Reading a nanobody's grip on a chromo domain protein, one replacement at a time

The target is a chromo domain-containing protein from Planctomycetaceae, shown as a sequence that may be only one domain of the full protein. Chromo domains are best known, in eukaryotes, for recognizing methylated lysines on histone tails. The binder is a nanobody, a single antibody domain that grips with three loops, CDR1, CDR2 and CDR3. Every structure and outcome here comes from a computer model, and none has been measured at the bench.

Target sequence: MENELAMPAKRKKLASGAKVRLKAGSTIPEVPPVNADQWTGVVIEAKGRGDALQYIVEWDEETEQRMPADFIKACEETGLFYKMACLPHQDVEACE

Starting nanobody: EVQLVESGGGLVQPGGSLRLSCAASGFTFSSAYMAWFRQAPGKEREFVAESSRTGRLSYGASVVGRFTMSRDDSKNTVYLQMNSLRAEDTAVYYCAAIVFDWGGTATTYWGQGTLVTVSS

Predicted structure:
Amino acid sequence: MENELAMPAKRKKLASGAKVRLKAGSTIPEVPPVNADQWTGVVIEAKGRGDALQYIVEWDEETEQRMPADFIKACEETGLFYKMACLPHQDVEACE
Amino acid sequence: EVQLVESGGGLVQPGGSLRLSCAASGFTFSSAYMAWFRQAPGKEREFVAESSRTGRLSYGASVVGRFTMSRDDSKNTVYLQMNSLRAEDTAVYYCAAIVFDWGGTATTYWGQGTLVTVSS
Repeated sequence: MENELAMPAKRKKLASGAKVRLKAGSTIPEVPPVNADQWTGVVIEAKGRGDALQYIVEWDEETEQRMPADFIKACEETGLFYKMACLPHQDVEACE
Repeated sequence: EVQLVESGGGLVQPGGSLRLSCAASGFTFSSAYMAWFRQAPGKEREFVAESSRTGRLSYGASVVGRFTMSRDDSKNTVYLQMNSLRAEDTAVYYCAAIVFDWGGTATTYWGQGTLVTVSS
């Protein structure tokens, strides 16, 4: 049996300013439940290495305009900042 | 310790201009939303302007087109250029910093304020 693990795709750490999209099926931790399909933003900071790599992402204006009003209200009531998220690197992908 | 120090307030005639500054320390300046608010006597604090971490600017409806916010990350300073001033712009102007953490929460810090008086 040939071992197919020998050639995994090389992962590239995203730089500050990189445009990203939340992958389908991913959730945003710490915030109220929301449908975040097609949410896009910009990487602000990165922390960690390897599988522990995380990004702070600032959502773009188009994404903010699509956020449900009740989601925004719930975030404000609990001290959560809806304009940004901390995401595992596995949950985001570079986009244009 | 977080500190925000506003300056540049004063007395100005209607139609005049004034530039406010806010010097910040005690946090990573480039990682914060910076904002200006104002409060006139007997009124609630009113949003004036903000600058996001990517440099996106937003303004309150009462000042859009007349006020311009900028930030200089090398000096840890934000500015508010106020043009075409009106009597109703008279207020104490406050600098604010909204600092987001890795747990997904934000803390808002306030300056002491600087008084702007627009009067004939």

Residues are numbered straight along each chain, not by an antibody scheme.

The modelled site is a patchwork. Its greasy part includes the target's I56, F81, M84 and A85. Around it lie acids, E45, E58, E61 and E64, and two lysines, K47 and K83. In the starting model, binder residue E50 forms a salt bridge with K83, while R56 pairs with E58 and E64. Y33 lies over E58, F81, K83 and M84, and the CDR3 residues F100 and W102 cover much of the greasy surface.

Each round changes one or two binder residues in the working design, the best version so far. Contacts are read afresh from each model, so an unchanged residue can shift partners between rounds. The replacement comes first each time, which leaves room for a guess.

1. The first round is Y33N/W102L. Y33, in CDR1, hydrogen-bonds to the target's E58 and packs against E58, F81, K83 and M84. W102, in CDR3, covers a broad strip from E45 to K47 and from Q54 to I56, plus C86. Looking at Y33N/W102L, the predicted binding verdict is unfavorable, by a wide margin, and the starting design remains the working design. The model finds no dependable placement for the variant, so there are no new contacts to read. Both replacements give up a large aromatic side chain, which may be the reason, but the pair can't be separated here.

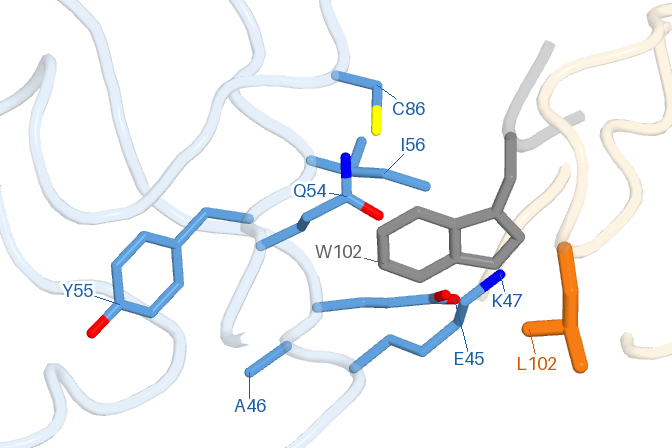
Close-up of W102L laid onto the earlier design's pose, with the old side chain gray, the new one orange, and target residues including E45, K47, Q54, I56 and C86 blue. Only one of the repeated predictions is pictured each time, with dashes for its possible hydrogen bonds; the text goes by what most predictions agree on, which may be fewer bonds.

2. Next comes R53N/G104T. R53, in CDR2, packs against the target's I44 and M84 and forms a salt bridge with E45. G104, in CDR3, shares a backbone-to-backbone hydrogen bond with F81. The R53N/G104T variant is a keeper: it is predicted to bind the target better, and it becomes the working design. N53 still packs on I44 and M84, and its backbone now bonds to E58. T104 packs on P29 and C86 and hydrogen-bonds to E30. The salt bridge to E45 is gone, though the binder's S31 now hydrogen-bonds to that acid. Threonine's polar side chain plausibly helps beside E30, but the gain belongs to the pair.

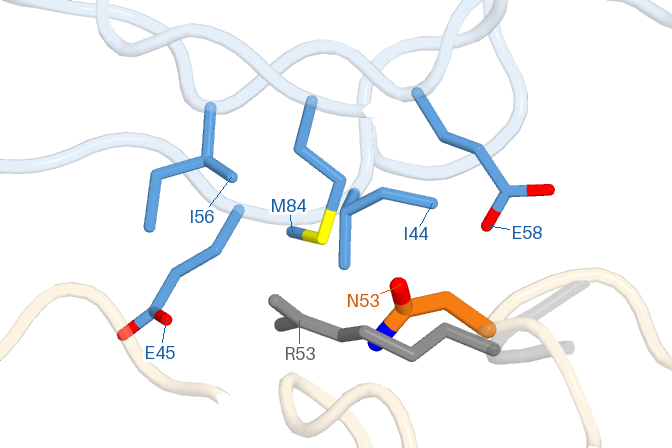
Close-up of R53N, with target residues I44, E45, I56, E58 and M84.

3. This round tries Y33F/R56V. Y33 now packs on the target's F81, K83 and M84. R56, in CDR2, bridges to E58 and E64, packs on E61, and hydrogen-bonds to the backbone of W59. Y33F/R56V is a large predicted loss for binding, so the working design stays put. The model offers no reliable pose to inspect. Valine can't replace arginine's positive charge among those acids, a likely contributor, while phenylalanine keeps the ring and drops only the hydroxyl. How much each change matters remains open.

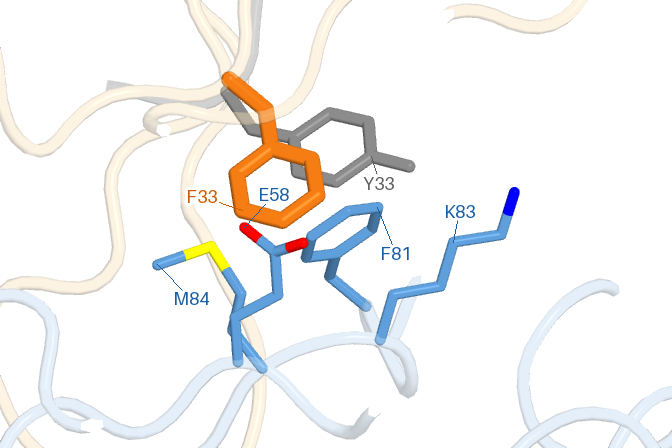
Close-up of Y33F laid onto the earlier design's pose, with target residues E58, F81, K83 and M84.

4. Here the replacement is G103I, in the middle of CDR3. G103 has no side chain to offer, but its backbone hydrogen-bonds to the target's K47. Looking at G103I, the predicted binding verdict is unfavorable, and the variant is set aside. I103 makes only slight contact with C86, and the bond to K47 is missing. Elsewhere, T54 loses its backbone bond to E58 and T105 its hydrogen bond to E30. A bulky side chain where there was none may disturb the loop.

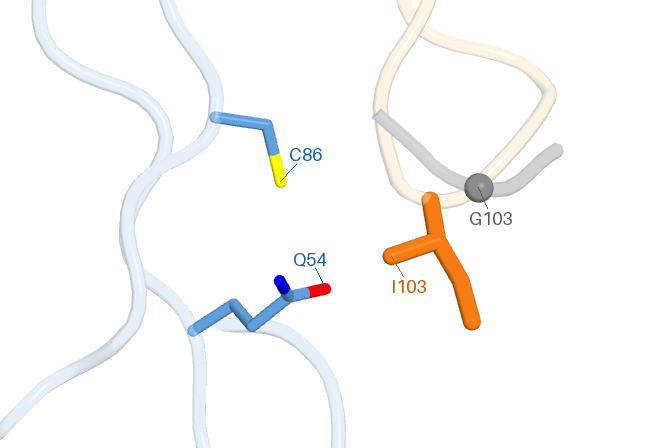
Close-up of G103I, with target residues Q54 and C86.

5. S52T/G103R is next. S52, in CDR2, hydrogen-bonds to the target's E58, and G103 again offers its backbone to K47. The S52T/G103R variant is a drop: it is predicted to bind the target much worse, and the working design is unchanged. No trustworthy pose emerges, so the contacts can't say why. Arginine adds both bulk and a positive charge near K47, a plausible problem, but S52T may also contribute.

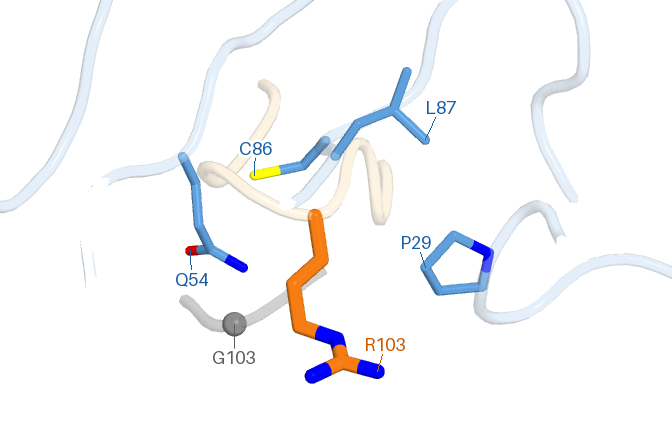
Close-up of G103R laid onto the earlier design's pose, with target residues P29, Q54, C86 and L87.

6. The following round is T28K/F100A. T28, at the edge of CDR1, only grazes the target's E45. F100, in CDR3, packs on I56, M84, A85 and C86, and its backbone bonds to K47. T28K/F100A is a predicted gain for binding, and the pair joins the working design. K28 now packs on E45, a sensible match of positive with negative. A100 keeps I56 and M84 but gives up the rest. Meanwhile Y33 regains packing on E58, and N53 adds a side-chain hydrogen bond to it. The contacts don't show how the credit divides between the two changes.

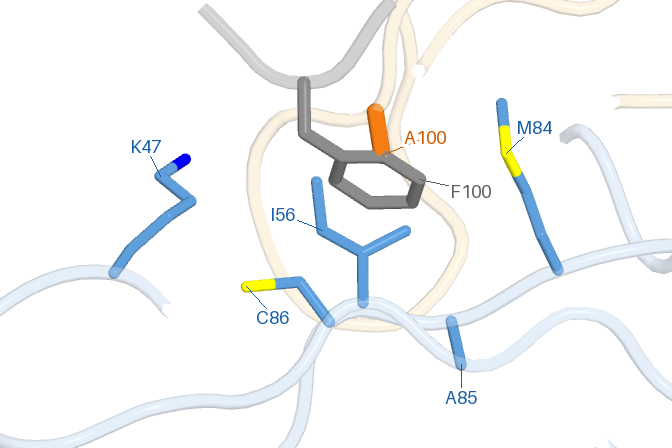
Close-up of F100A, with target residues K47, I56, M84, A85 and C86.

7. G103D now returns to the CDR3 glycine, this time alone. In the current model, G103 forms a backbone-to-backbone hydrogen bond with the target's C86. Looking at G103D, the predicted binding verdict is strongly unfavorable, so the glycine stays. D103 lies at the margin of E30, and the bond to C86 is lost. W102 gains packing on E45, A46 and K47, yet A100 loses M84. An added negative charge near acidic E30 is a likely handicap.

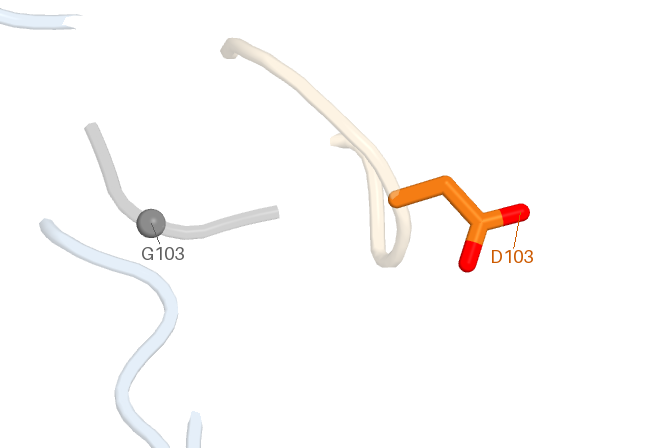
Close-up of G103D with the old binder laid onto the new pose, where no target residue is close enough to be drawn.

8. A106G trims a residue near the end of CDR3. A106 has only a light touch on the target's F81. The A106G variant is a keeper: it is predicted to bind the target better, and G106 is carried forward. G106 itself makes only passing contact with E30, F81 and M84. The larger changes lie elsewhere: D101 forms a salt bridge with K47, I98 reaches M84, and W102 packs on K47. In exchange, N53 loses its side-chain bond to E58 and G103 its bond to C86. Removing even a small side chain may let the loop settle differently.

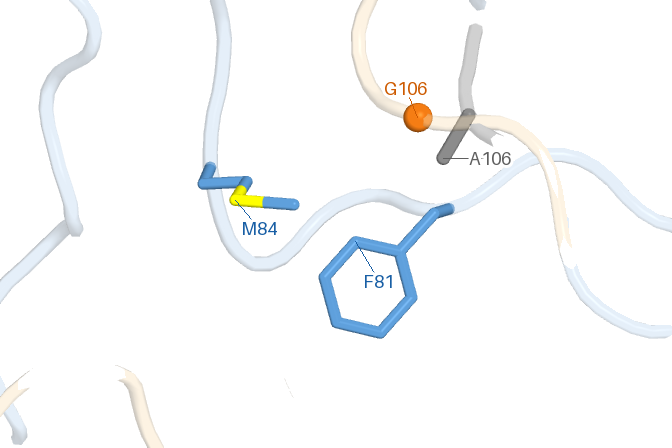
Close-up of A106G, with target residues F81 and M84.

9. Y33N is tested on its own. In the working design, Y33 packs on the target's E58, F81, K83 and M84. Y33N is a large predicted loss for binding, and the tyrosine is retained. N33 keeps only F81. Asparagine is smaller and has no aromatic ring, which likely explains the lost coverage. This also shows that Y33N alone could account for much of the first round's result, though it doesn't clear W102L.

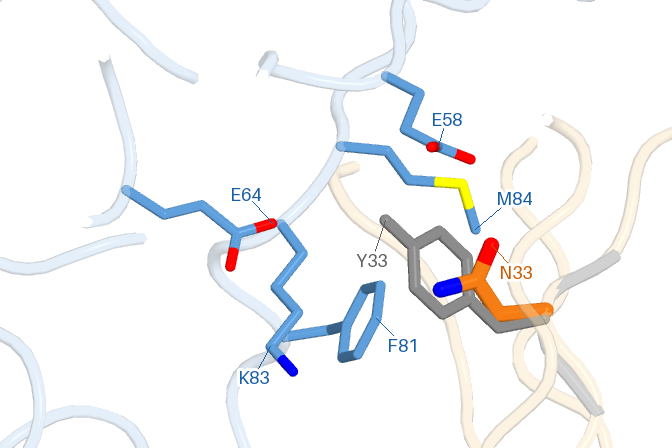
Close-up of Y33N, with target residues E58, E64, F81, K83 and M84.

10. G103D/G106Q changes two CDR3 glycines. G103 currently makes a backbone hydrogen bond to the target's Q54, while G106 lightly touches E30, F81 and M84. Looking at G103D/G106Q, the predicted binding verdict is again strongly unfavorable, and the working design holds. Q106 packs on L80 and F81 and hydrogen-bonds to F81's backbone, but D103 has no steady partner. The salt bridge from D101 to K47 disappears too. G103D has already fared badly alone, so the effect of G106Q stays unclear.

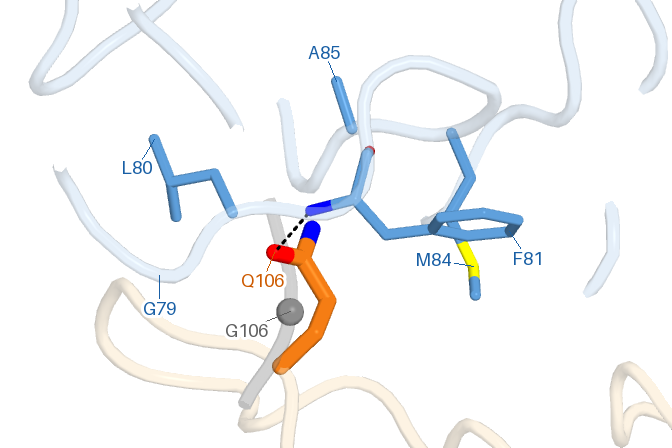
Close-up of G106Q, with target residues G79, L80, F81, M84 and A85.

11. S31N lengthens a polar side chain in CDR1. S31 hydrogen-bonds to the target's E45. The S31N variant is a drop: it is predicted to bind the target much worse, so S31 stays. Locally this looks odd, since N31 keeps the bond to E45 and adds packing on E45 and I56. Farther away, D101 loses its salt bridge with K47, and W102 loses G48 and A52. The larger side chain may push the binder slightly out of place, but the contacts alone don't settle it.

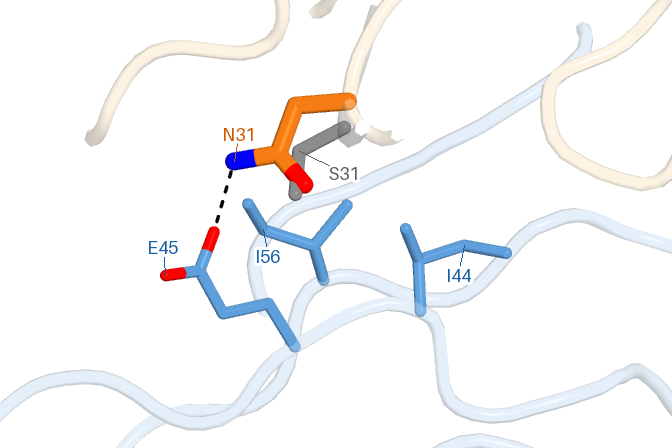
Close-up of S31N, with target residues I44, E45 and I56.

12. N53K/T104S pairs CDR2 with CDR3. N53 packs on the target's I44 and its backbone bonds to E58. T104 packs on E30 and shares a backbone-to-backbone bond with C86. N53K/T104S is a large predicted loss for binding, and neither change is kept. K53 preserves both of N53's contacts. S104 keeps the C86 bond but loses the packing on E30, perhaps because serine lacks threonine's methyl group. That seems a small difference for so large a drop, and the contacts leave it largely unexplained.

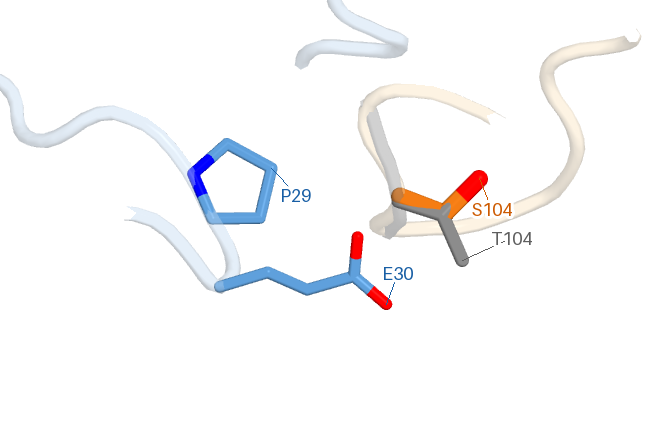
Close-up of T104S, with target residues P29 and E30.

13. I98L/V99L swaps greasy residues for another greasy one. I98, in CDR3, packs on the target's F81 and M84, while V99 only brushes M84. Looking at I98L/V99L, the predicted binding verdict is unfavorable by a wide margin, and the originals remain. L98 keeps F81 but loses M84, and L99 does no more than V99 did. T105 also loses its hydrogen bonds to E30 and to F81's backbone. The side chains are just as greasy, so a change of shape is the likelier cause.

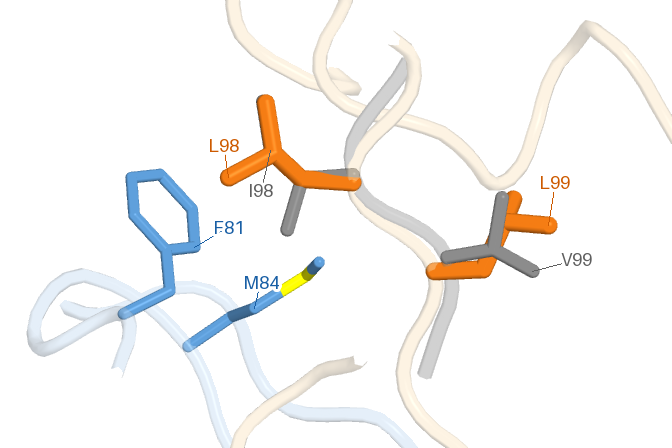
Close-up of I98L and V99L, with target residues F81 and M84.

14. T104G/T105S pares down two neighbors in CDR3. T104 packs on the target's E30 and bonds backbone to backbone with C86. T105 packs on P29 and A85, and hydrogen-bonds to E30 through both backbone and side chain, and to F81's backbone. The T104G/T105S variant is a drop: it is predicted to bind the target worse, and both threonines stay. G104 forms backbone bonds with P29 and F81, but S105 merely skims E30 and L80. The lost side-chain bulk probably matters, though the two changes can't be told apart.

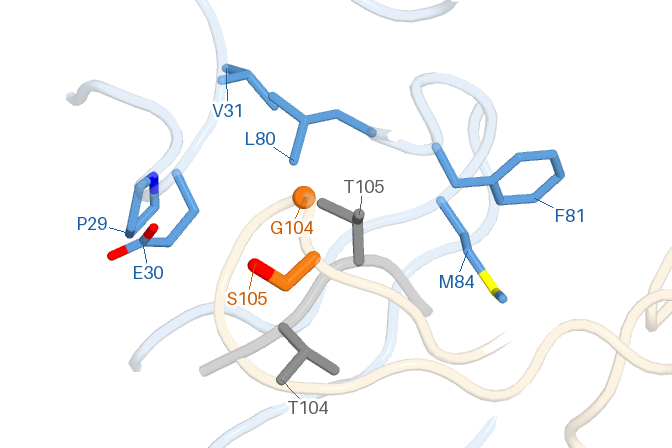
Close-up of T104G and T105S with the old binder laid onto the new pose, with target residues including P29, E30, L80, F81 and M84.

15. K28A/N53T comes next. K28 now rests only lightly against the target's E45, and N53 packs on I44 with its backbone bonded to E58. K28A/N53T is a large predicted loss for binding, so K28 and N53 remain. A28 has no steady partner and no charge to offer E45. T53 keeps N53's contacts and even adds a side-chain bond to E58, but neighboring T54 loses its own packing and backbone bond there. Losing the lysine's charge may hurt, but N53T shares the blame.

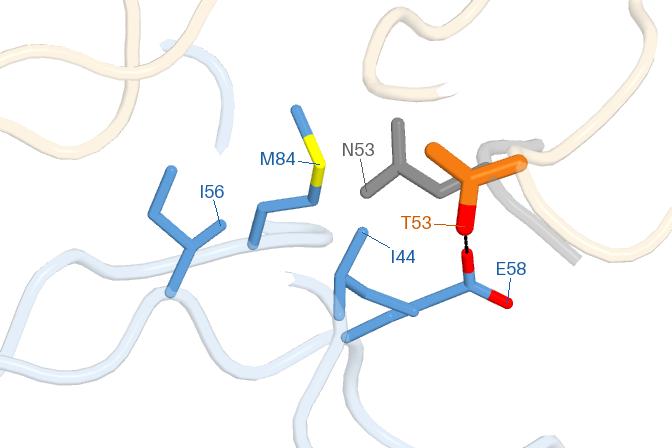
Close-up of N53T, with target residues I44, I56, E58 and M84.

16. D101T alters a charged residue in CDR3. D101 forms a salt bridge with the target's K47. Looking at D101T, the predicted binding verdict is strongly unfavorable, and the aspartate is kept. T101 sits near K47 and C86 with only faint contact. G103 also loses its backbone bond to Q54, and T105 its packing on P29. Threonine has no charge with which to answer the lysine, the likeliest reason.

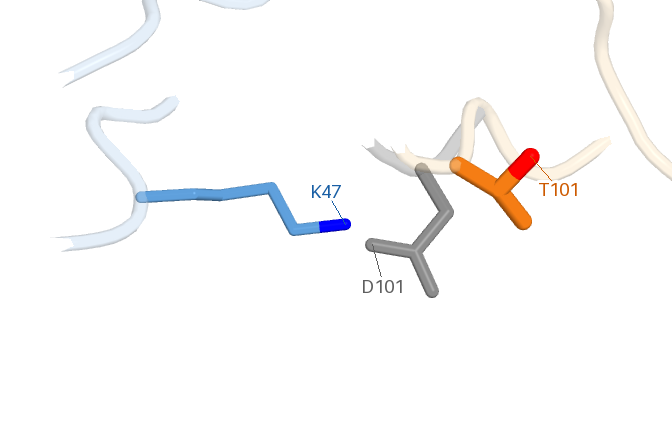
Close-up of D101T, with target residue K47.

17. N53D is a near match in size but adds a negative charge. N53 packs on the target's I44 and bonds through its backbone to E58. The N53D variant is a drop: it is predicted to bind the target much worse, leaving N53 in place. D53 retains both contacts, but now sits close to E58. Two negative charges side by side should repel, which fits the result.

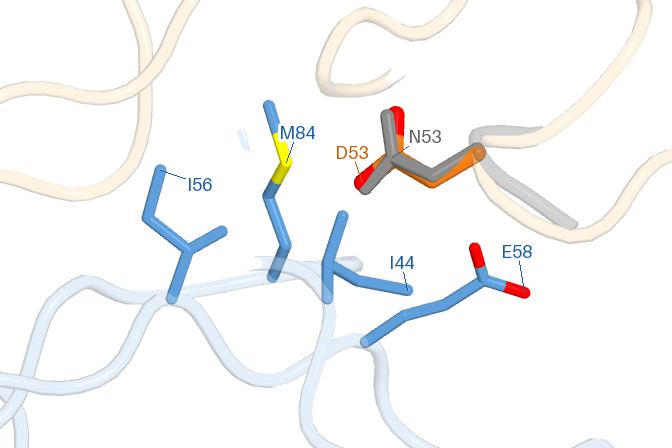
Close-up of N53D, with target residues I44, I56, E58 and M84.

18. A100V/T104V adds greasy bulk at two CDR3 positions. A100 packs on the target's I56 and M84, while T104 packs on E30 and bonds through its backbone to C86. A100V/T104V is a large predicted loss for binding, and the working design is untouched. V100 packs on F81, M84 and A85, and V104 on V31, L80 and F81, with its backbone bond moved to F81. Despite that new greasy contact, D101 loses its salt bridge with K47. The added bulk may shift the loop, but neither valine can be singled out.

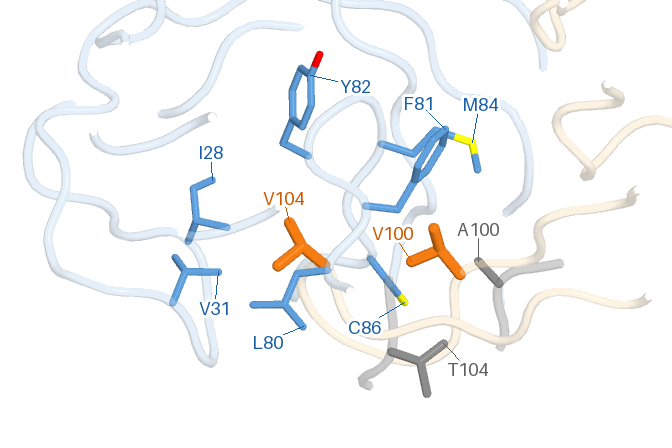
Close-up of A100V and T104V with the old binder laid onto the new pose, with target residues including V31, L80, F81, M84 and C86.

19. R56K/G106A combines a like-charged swap in CDR2 with a small addition in CDR3. R56 packs on the target's E61 and bridges to E64, while G106 has its usual light contacts. Looking at R56K/G106A, the predicted binding verdict is unfavorable, and both changes are dropped. K56 forms salt bridges with E61 and E64, so the charge match survives. A106 touches only F81, and D101 loses K47 once more. G106A reverses a change that helped on its own, so it may explain the result, but R56K isn't cleared.

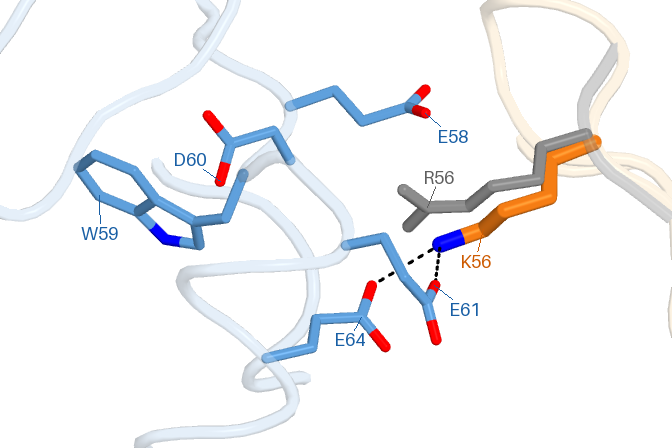
Close-up of R56K, with target residues E58, W59, D60, E61 and E64.

The best design overall is therefore the one reached with A106G. It differs from the start by T28K, R53N, F100A, G104T and A106G, and is predicted to bind far better than the starting design.

Final nanobody: EVQLVESGGGLVQPGGSLRLSCAASGFKFSSAYMAWFRQAPGKEREFVAESSNTGRLSYGASVVGRFTMSRDDSKNTVYLQMNSLRAEDTAVYYCAAIVADWGTTGTTYWGQGTLVTVSS

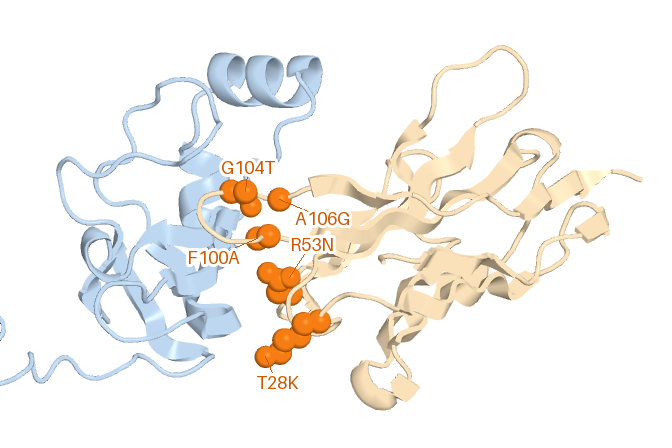
The whole final complex, with the target pale blue, the binder pale orange, and the side chains that differ from the start shown as orange spheres.

What does this target want from a binder? The predictions favor a broad aromatic side chain at Y33, over the target's E58, F81, K83 and M84. Asparagine there fares badly even alone. W102 covers a wide surface too, but its one replacement came alongside Y33N, so its importance is only suggested.

Charges should answer the target's own. D101 facing K47 has the clearest support, since D101T alone is a large predicted loss. A positive residue at 56 suits E61 and E64, and lysine at 28 suits E45, though both were tested only in pairs. E50 opposite K83 fits the same logic but was never varied. At 53, asparagine is favored over every alternative tried. Aspartate is a poor choice beside E58, while lysine and threonine were judged only in company.

In CDR3, G103 is best left without a side chain: isoleucine and aspartate each lose ground alone. Glycine also looks best at 106, where even alanine is less favored. Alanine at 100, isoleucine at 98, and threonine at 104 and 105 belong to the favored set, but paired changes blur their separate roles.

The habits to avoid are adding negative charge near the target's acids, filling the glycine positions, and assuming that more local contact means better binding. S31N keeps its bond and gains packing, yet is predicted to do much worse. A replacement has to suit the whole interface, not just its nearest neighbor.